Engineer: The site on the bacterial phosphorelay protein LuxU mixes greasy side chains with charged and polar ones, so a binder has to cover the former without cutting the latter off from water or a partner. Our starting point is a helical minibinder of 94 residues.

Target sequence: MDLLNKNKIDTLASEIGQENVPVLLGIFLSELASYEETLRGQEHGDSEYLKEVSHALKSSAASFGADKLCAKAIEIDSMVKLGLDMDVVAEHDDLQRLLKETRERYERLQPSSEA

Starting binder: SREELRRLRERLERVQRRYRSLLEKIARLRERYIRRADELAAEVAAGGDADAADDLDDVRDQANFWRYLYGAVAKHARRHIGRIRRRIREVERQ

Computed backbone of the complex, before any changes:
């Protein structure tokens, strides 16, 4: 399971046009950074924000090819929907780490400012 | 200056056209996925197998993604256009 599924990025480019991919990636990166910042500021026991972020990430992570992030988001969202007990502190830490790793991986798609 | 203001207004028009074009493309993509979902739904109803049902779910997820992305791009566009408009107002006051 990948941090970045290149096939899904290629599909995105073929659908929207390669010239529009940087705008869409920028939006995705901004979304990830926003969630990272909010999770960093939250107490680890607050499950309400964790639920909201996980629900919001499912479709965007799937479509941008962030398969690891998508799988974690689905797992948390499913546990909430089914009323299952979860270790909120552990899930918060896991999601926070994975958001950072995913953002850092996707930032490497950006052209270097120096060759 | 009058030259700087003209350049900013031209930039605003270009940026607005680019976002409008992108948003139209996103809307057309969403509609294409909706039509493909309708076709796959008819195939499933006619006795399609488990692969057709999975394809239908995937195509519906794509339609939902492009709907979400339309909103996200529109929000991004409003912020960018807003920054350009604020710069124009600053120059007009000079």
């Amino acid at each position: 399971m990948d941090l970045l599924n290149k096939n899904k990025i290629d599909t995105l480019a073929s659908e929207i046009g390669q010239e529009n991919v940087p705008v869409l990636l920028g939006i995705f990166l901004s979304e990830l950074a926003s969630y990272e910042e909010t999770l960093r500021g939250q107490e680890h026991g607050d499950s309400e924000y964790l639920k909201e972020v996980s629900h919001a990430l499912k479709s965007s992570a799937a479509s941008f090819g962030a398969d690891k992030l998508c799988a974690k988001a689905i797992e948390i969202d499913s546990m909430v929907k089914l009323g299952l007990d979860m270790d909120v502190v552990a899930e918060h830490d896991d999601l926070q780490r994975l958001l950072k790793e995913t953002r850092e991986r996707y930032e490497r798609l950006q052209p270097s400012s120096e060759a | 200056s009058r030259e700087e203001l003209r350049r900013l207004r031209e930039r605003l028009e270009r940026v607005q056209r680019r976002y409008r074009s992108l948003l139209e493309k996103i809307a057309r993509l969403r509609e294409r996925y909706i039509r493909r979902a309708d076709e796959l739904a008819a195939e499933v109803a006619a006795g399609g197998d488990a692969d057709a049902a999975d394809d239908l779910d995937d195509v519906r997820d794509q339609a939902n993604f492009w709907r979400y992305l339309y909103g996200a791009v529109a929000k991004h566009a409003r912020r960018h256009i807003g920054r350009i408009r604020r710069r124009i107002r600053e120059v007009e006051r000079q």

Analyst: Every structure and outcome here is computed, and none rests on a binding measurement. Each variant is compared with the working design, the best so far, and its replacements carry forward only if it improves on that design.

Engineer: Do L29I and R32F together make a better or a worse binder?

Analyst: A better one, by prediction, so both stay. On the binder's first helix, Leu29 rests against target Glu15 and Ile16, which Ile29 only grazes. Neither Arg32 nor Phe32 holds a steady contact. The contacts don't explain the gain, and neither replacement can take sole credit.

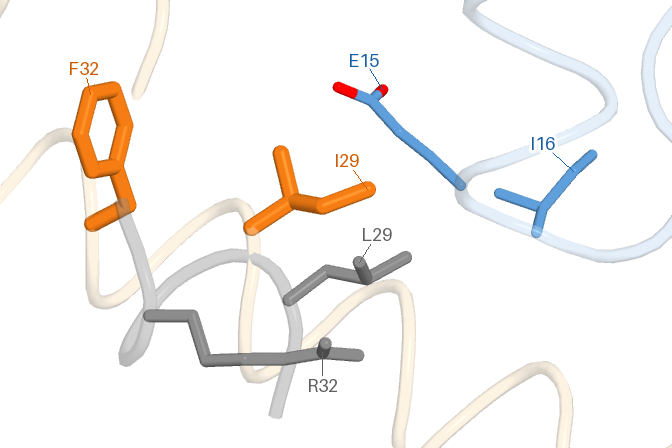
L29I and R32F near target Glu15 and Ile16, with old side chains gray, new ones orange and target residues blue. In every panel, a dashed line is a polar contact in that particular model; a bond that most other predictions lack is treated as absent in the text.

Engineer: True or false: L69F would outperform the working design.

Analyst: False, they are predicted to tie. On the second helix, Leu69 lies against target Leu24 and Ile27. Phenylalanine also reaches target Phe64, to no evident benefit.

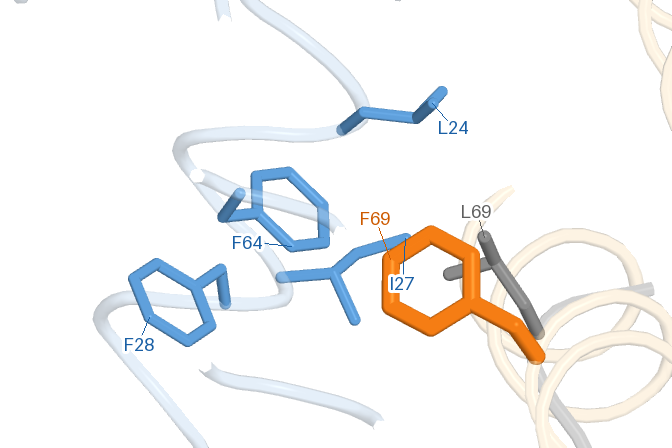
L69F with target Leu24, Ile27, Phe28 and Phe64.

Engineer: Any binding penalty from I29V?

Analyst: None predicted, and no bonus either. The shorter valine brushes target Glu15 but no longer Ile16, and binder Lys25 loses its hydrogen bond to the target Ile16 backbone. Both contacts seem dispensable.

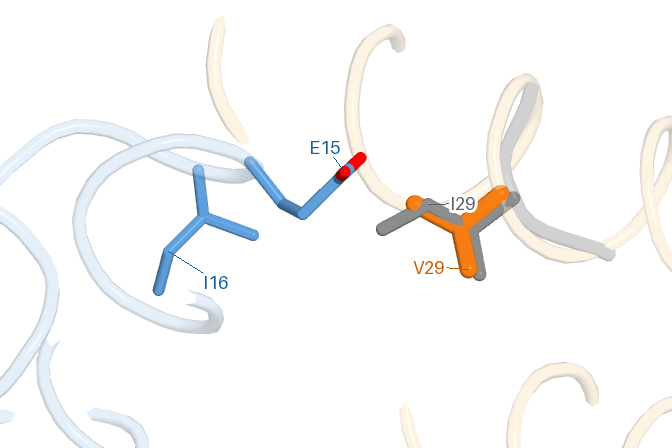
I29V beside target Glu15 and Ile16.

Engineer: Tell me if R18S compromises binding.

Analyst: No, predicted binding is intact. In this design, Arg18 on the first helix only skims target Glu19, Asn20 and Val23, so serine, which skims Asn20 alone, probably gives up little.

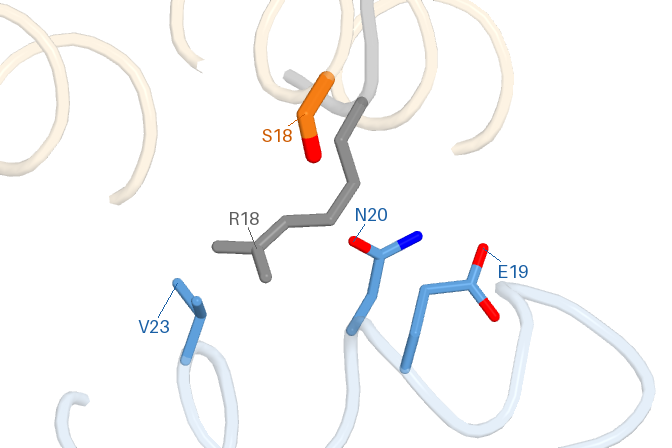
R18S with target Glu19, Asn20 and Val23.

Engineer: With L22F, would the complex be more or less stable?

Analyst: More stable, as modelled, and Phe22 joins the working design. Leu22 on the first helix sits against target Ile16, Asn20 and Val23. The ring keeps these and adds Leu24. Covering more greasy surface plausibly outweighs two losses elsewhere: binder Lys25's bond to the target Ile16 backbone, and binder Val73's packing against target Ile27.

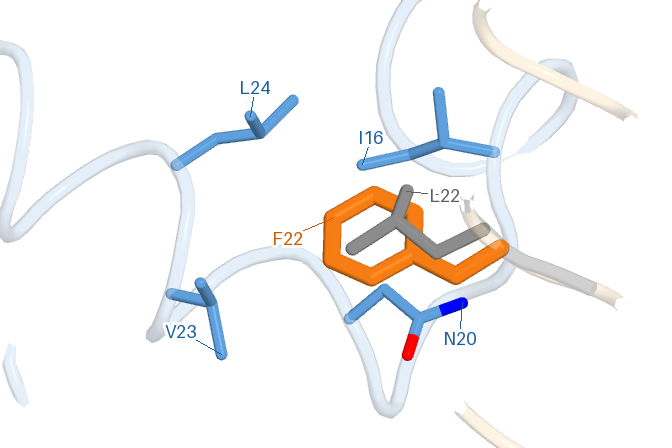
L22F among target Ile16, Asn20, Val23 and Leu24.

Engineer: Is the binder better or worse with E13R?

Analyst: Neither; predicted binding stays comparable. The charge reverses, but neither side chain at this first-helix position keeps contact with the target.

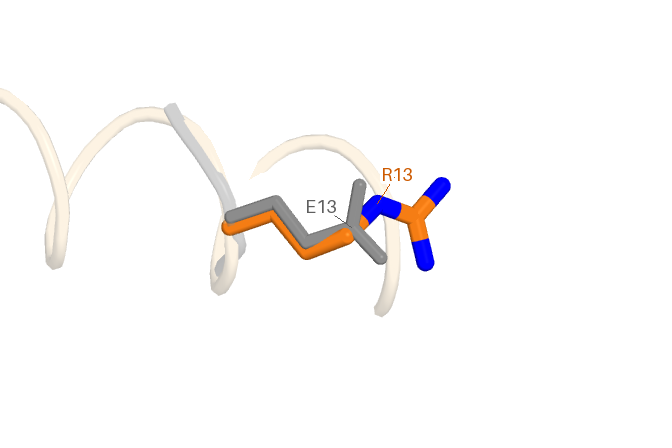
E13R, with no target residue near enough to draw.

Engineer: True or false: E10R with Y68F would beat the working design.

Analyst: False, the prediction is a tie. Binder position 10 has no lasting contact either way. On the second helix, Tyr68 hydrogen-bonds to target Glu31, while Phe68, lacking the hydroxyl, leans on target Ile27. The new packing may offset the lost bond.

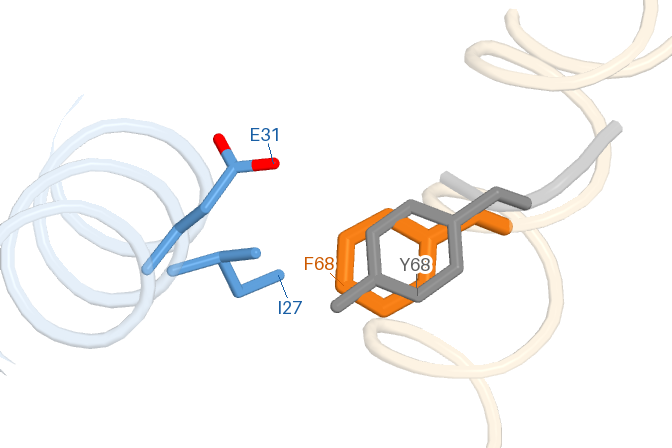
Y68F with target Ile27 and Glu31.

Engineer: Does D58N carry a binding penalty?

Analyst: Neither a penalty nor a bonus is expected. Asp58 on the second helix hardly reaches target Lys58, whereas asparagine hydrogen-bonds to it, and binder Trp66 gains contact with target Leu24. A bond that merely replaces one to water may add little.

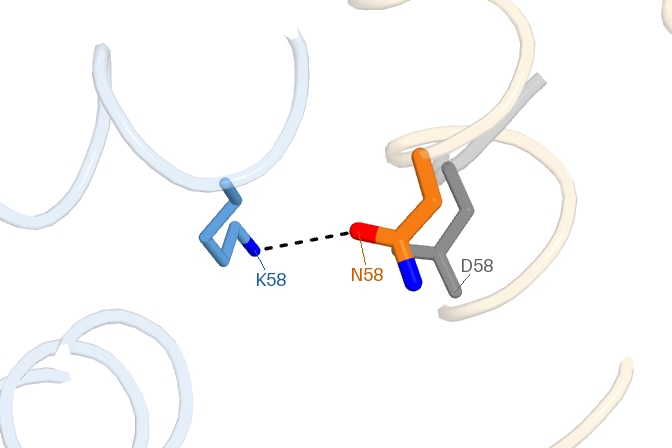
D58N beside target Lys58.

Engineer: Tell me if A72M with V73Y compromises binding.

Analyst: Yes, predicted binding is severely compromised. On the second helix, Ala72 sits against target Ile27, and Val73 lightly touches target Val23, Leu24 and Ile27. The variant has no reliable bound arrangement from which to read contacts. Crowding is plausible, from either larger side chain or both.

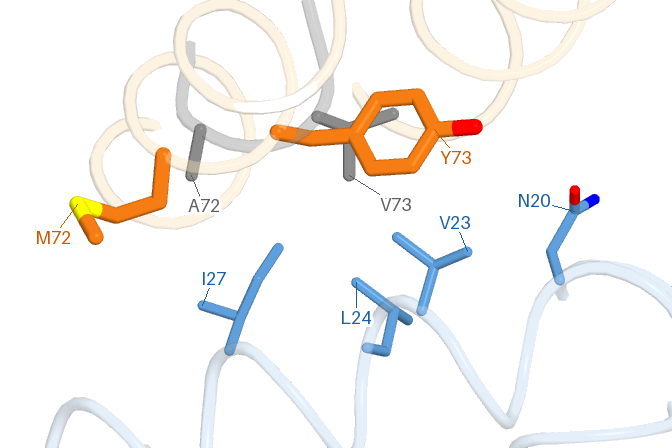
V73Y and A72M with target Asn20, Val23, Leu24 and Ile27.

Engineer: If F22Y went in, would the complex be more or less stable?

Analyst: Far less stable, by prediction. Phe22 nestles among target Ile16, Asn20, Val23 and Leu24, but with tyrosine the binder can't be placed with confidence. The added hydroxyl may lack room, or a partner, in this mostly nonpolar patch.

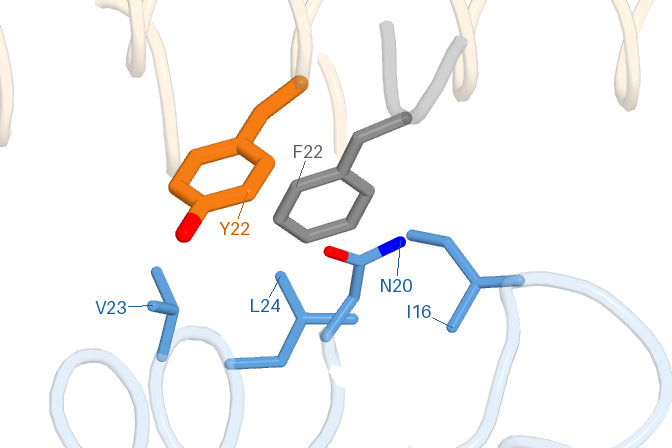
F22Y among target Ile16, Asn20, Val23 and Leu24.

Engineer: Does K25R make a better or a worse binder?

Analyst: Neither; the two are comparable as modelled. Both side chains lie against target Ile16 from the first helix. Arginine adds a hydrogen bond to the target Glu15 backbone, apparently of little value.

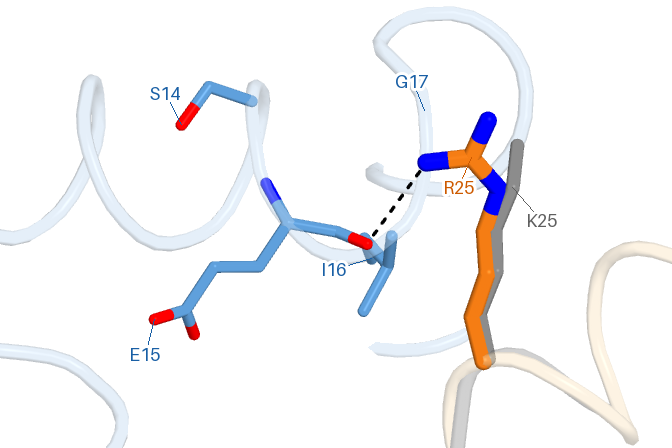
K25R with target Ser14, Glu15, Ile16 and Gly17.

Engineer: True or false: V59A would bind better than the working design.

Analyst: False, a tie is expected. Neither valine nor alanine at this second-helix position steadily engages the target.

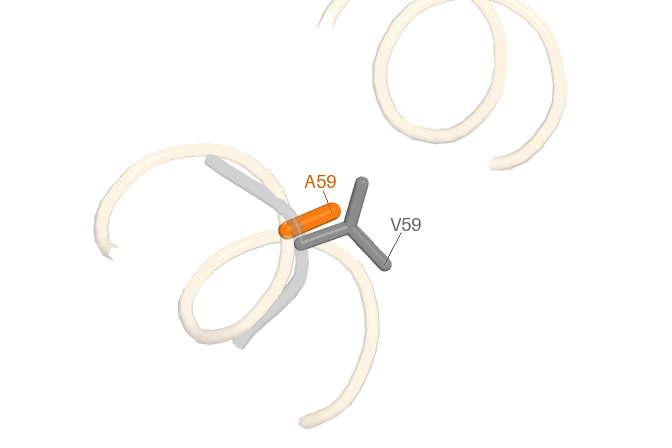
V59A, with no target residue close enough to show.

Engineer: Any binding penalty from K25R combined with D58Y?

Analyst: Yes, a predicted penalty. Arg25 again bonds to the target Glu15 backbone, and binder Trp66 gains contact with target Ile16. Tyr58 trades aspartate's faint touch on target Lys58 for one on target Ala62. Since K25R alone is neutral, the tyrosine is the likelier cause, perhaps because a bulky ring suits the lysine's surroundings less than a small polar group does.

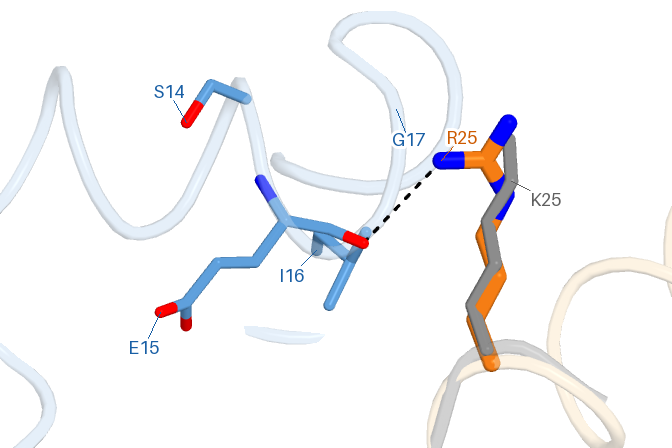
K25R in the paired variant, with target Ser14, Glu15, Ile16 and Gly17.

Engineer: Tell me whether R18D with D58V compromises binding.

Analyst: Yes, computed binding weakens. In the current working design, Arg18 hydrogen-bonds to target Asn20 and the Glu19 backbone, and Asp58 grazes target Lys58. Neither Asp18 nor Val58 keeps a contact. Target Glu19 may repel the aspartate, and valine offers the lysine no polar partner, but the effects can't be separated.

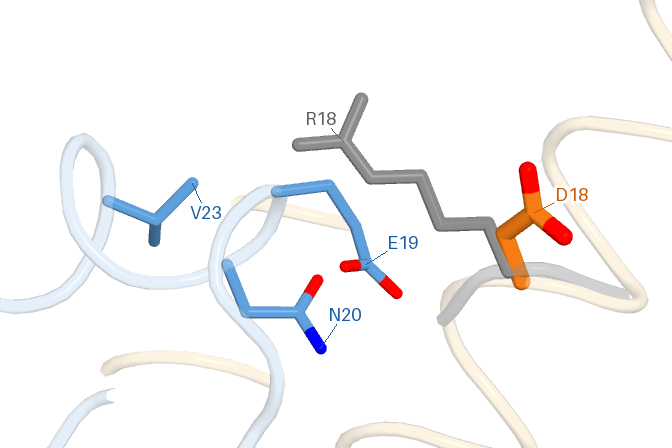
R18D with target Glu19, Asn20 and Val23.

Engineer: Would V73F leave the complex more or less stable?

Analyst: Much less stable, as predicted. Val73 just reaches target Val23, Leu24 and Ile27, and phenylalanine yields no trustworthy placement of the binder. A ring here is damaging even without A72M, which suggests that valine's light contact leaves little spare room.

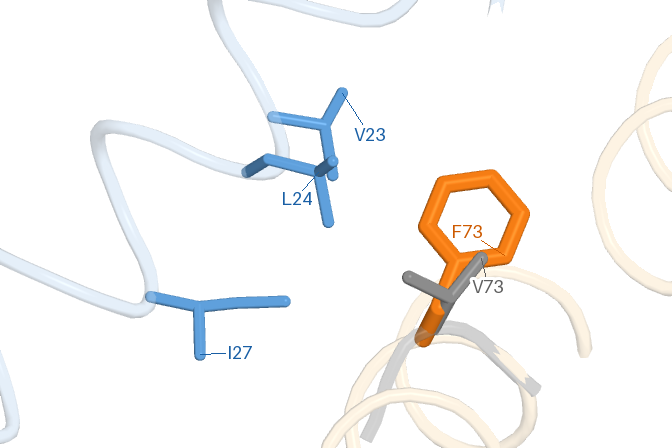
V73F with target Val23, Leu24 and Ile27.

Engineer: Do F22L and R79E give a better or a worse binder?

Analyst: A worse one, by prediction. Leu22 keeps target Asn20 but gives up Ile16, Val23 and Leu24, although binder Leu69 and Val73 settle against target Ile27. Binder position 79 has no steady contact either way. Losing the ring is the probable cause, in keeping with L22F.

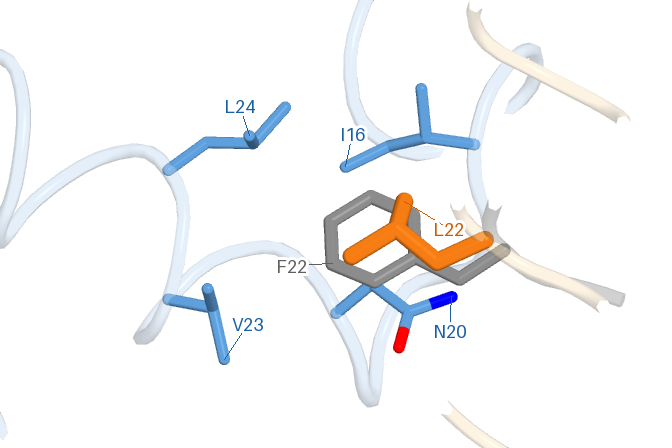
F22L among target Ile16, Asn20, Val23 and Leu24.

Engineer: True or false: R18H with Q62T would outperform the working design.

Analyst: False, they tie in the predictions. His18 keeps the hydrogen bond to target Asn20 but lets go of Glu19. On the second helix, Gln62 bonds to target Ser63 and the Ser59 backbone, while Thr62 bonds to Ser59 through its own backbone. The remaining polar contacts seem sufficient, perhaps helped by binder Trp66 now resting on target Ser63.

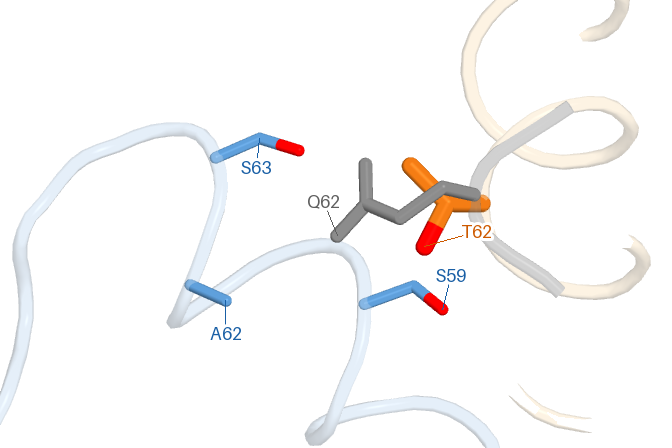
Q62T with target Ser59, Ala62 and Ser63.

Engineer: Any binding penalty from F65Y?

Analyst: None; it's a predicted bonus, and Tyr65 is kept. On the second helix, Phe65 lies across target Ser59, Ser60, Ser63 and Phe64. Tyrosine preserves that packing and hydrogen-bonds to target Glu31, while binder Trp66 gains contact with target Leu24. The hydroxyl probably pays off because a carboxylate is within reach of an already well-seated ring.

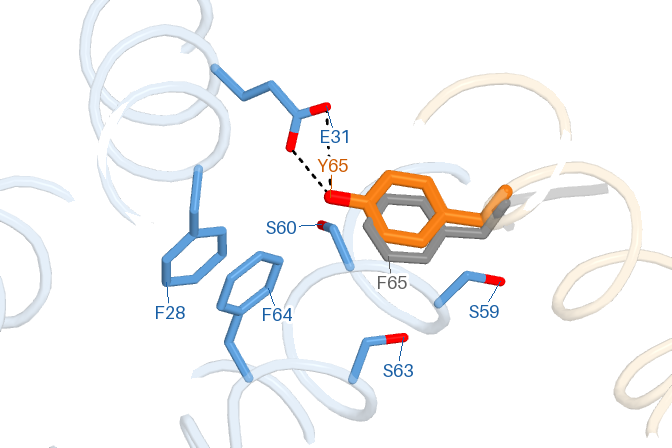
F65Y with target Phe28, Glu31, Ser59, Ser60, Ser63 and Phe64.

Engineer: Which design is best overall?

Analyst: The one carrying L22F, L29I, R32F and F65Y. It is predicted to bind far better than the start, with a confidently modelled interface.

Final binder: SREELRRLRERLERVQRRYRSFLEKIARIREFYIRRADELAAEVAAGGDADAADDLDDVRDQANYWRYLYGAVAKHARRHIGRIRRRIREVERQ

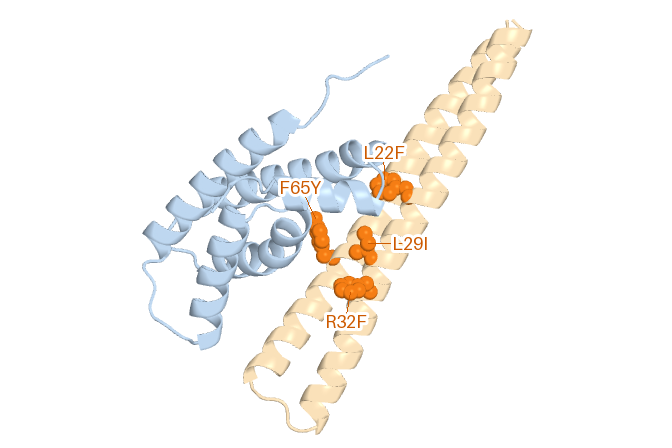
The whole final complex, with the target pale blue, the binder pale orange and side chains that differ from the start as orange spheres.

Engineer: What does this target want from a binder?

Analyst: The predictions favor rings matched to their surroundings: phenylalanine at binder position 22 against target Ile16, Val23 and Leu24, and tyrosine at 65 within reach of target Glu31. Binder Trp66, Tyr68, Leu69, Ala72 and His76 together cover target Leu12, Val23, Leu24 and Ile27. Binder Ile29 and Phe32 are favored as a pair, for unclear reasons.

Around that core, the final model pairs binder Arg18 with target Glu19 and Asn20, binder Asp61 with target His55, and binder Gln62 with target Ser59 and Ser63, while binder Asp58 forms a salt bridge with target Lys58. These polar positions allow some latitude, such as serine or histidine at 18 and asparagine at 58, and an extra hydrogen bond doesn't guarantee a gain.

The predictions disfavor an aromatic ring at binder position 73 and tyrosine at 22 most strongly, and they prefer phenylalanine to leucine there. From paired replacements, and so less certainly, they also argue against aspartate at 18 and tyrosine or valine at 58.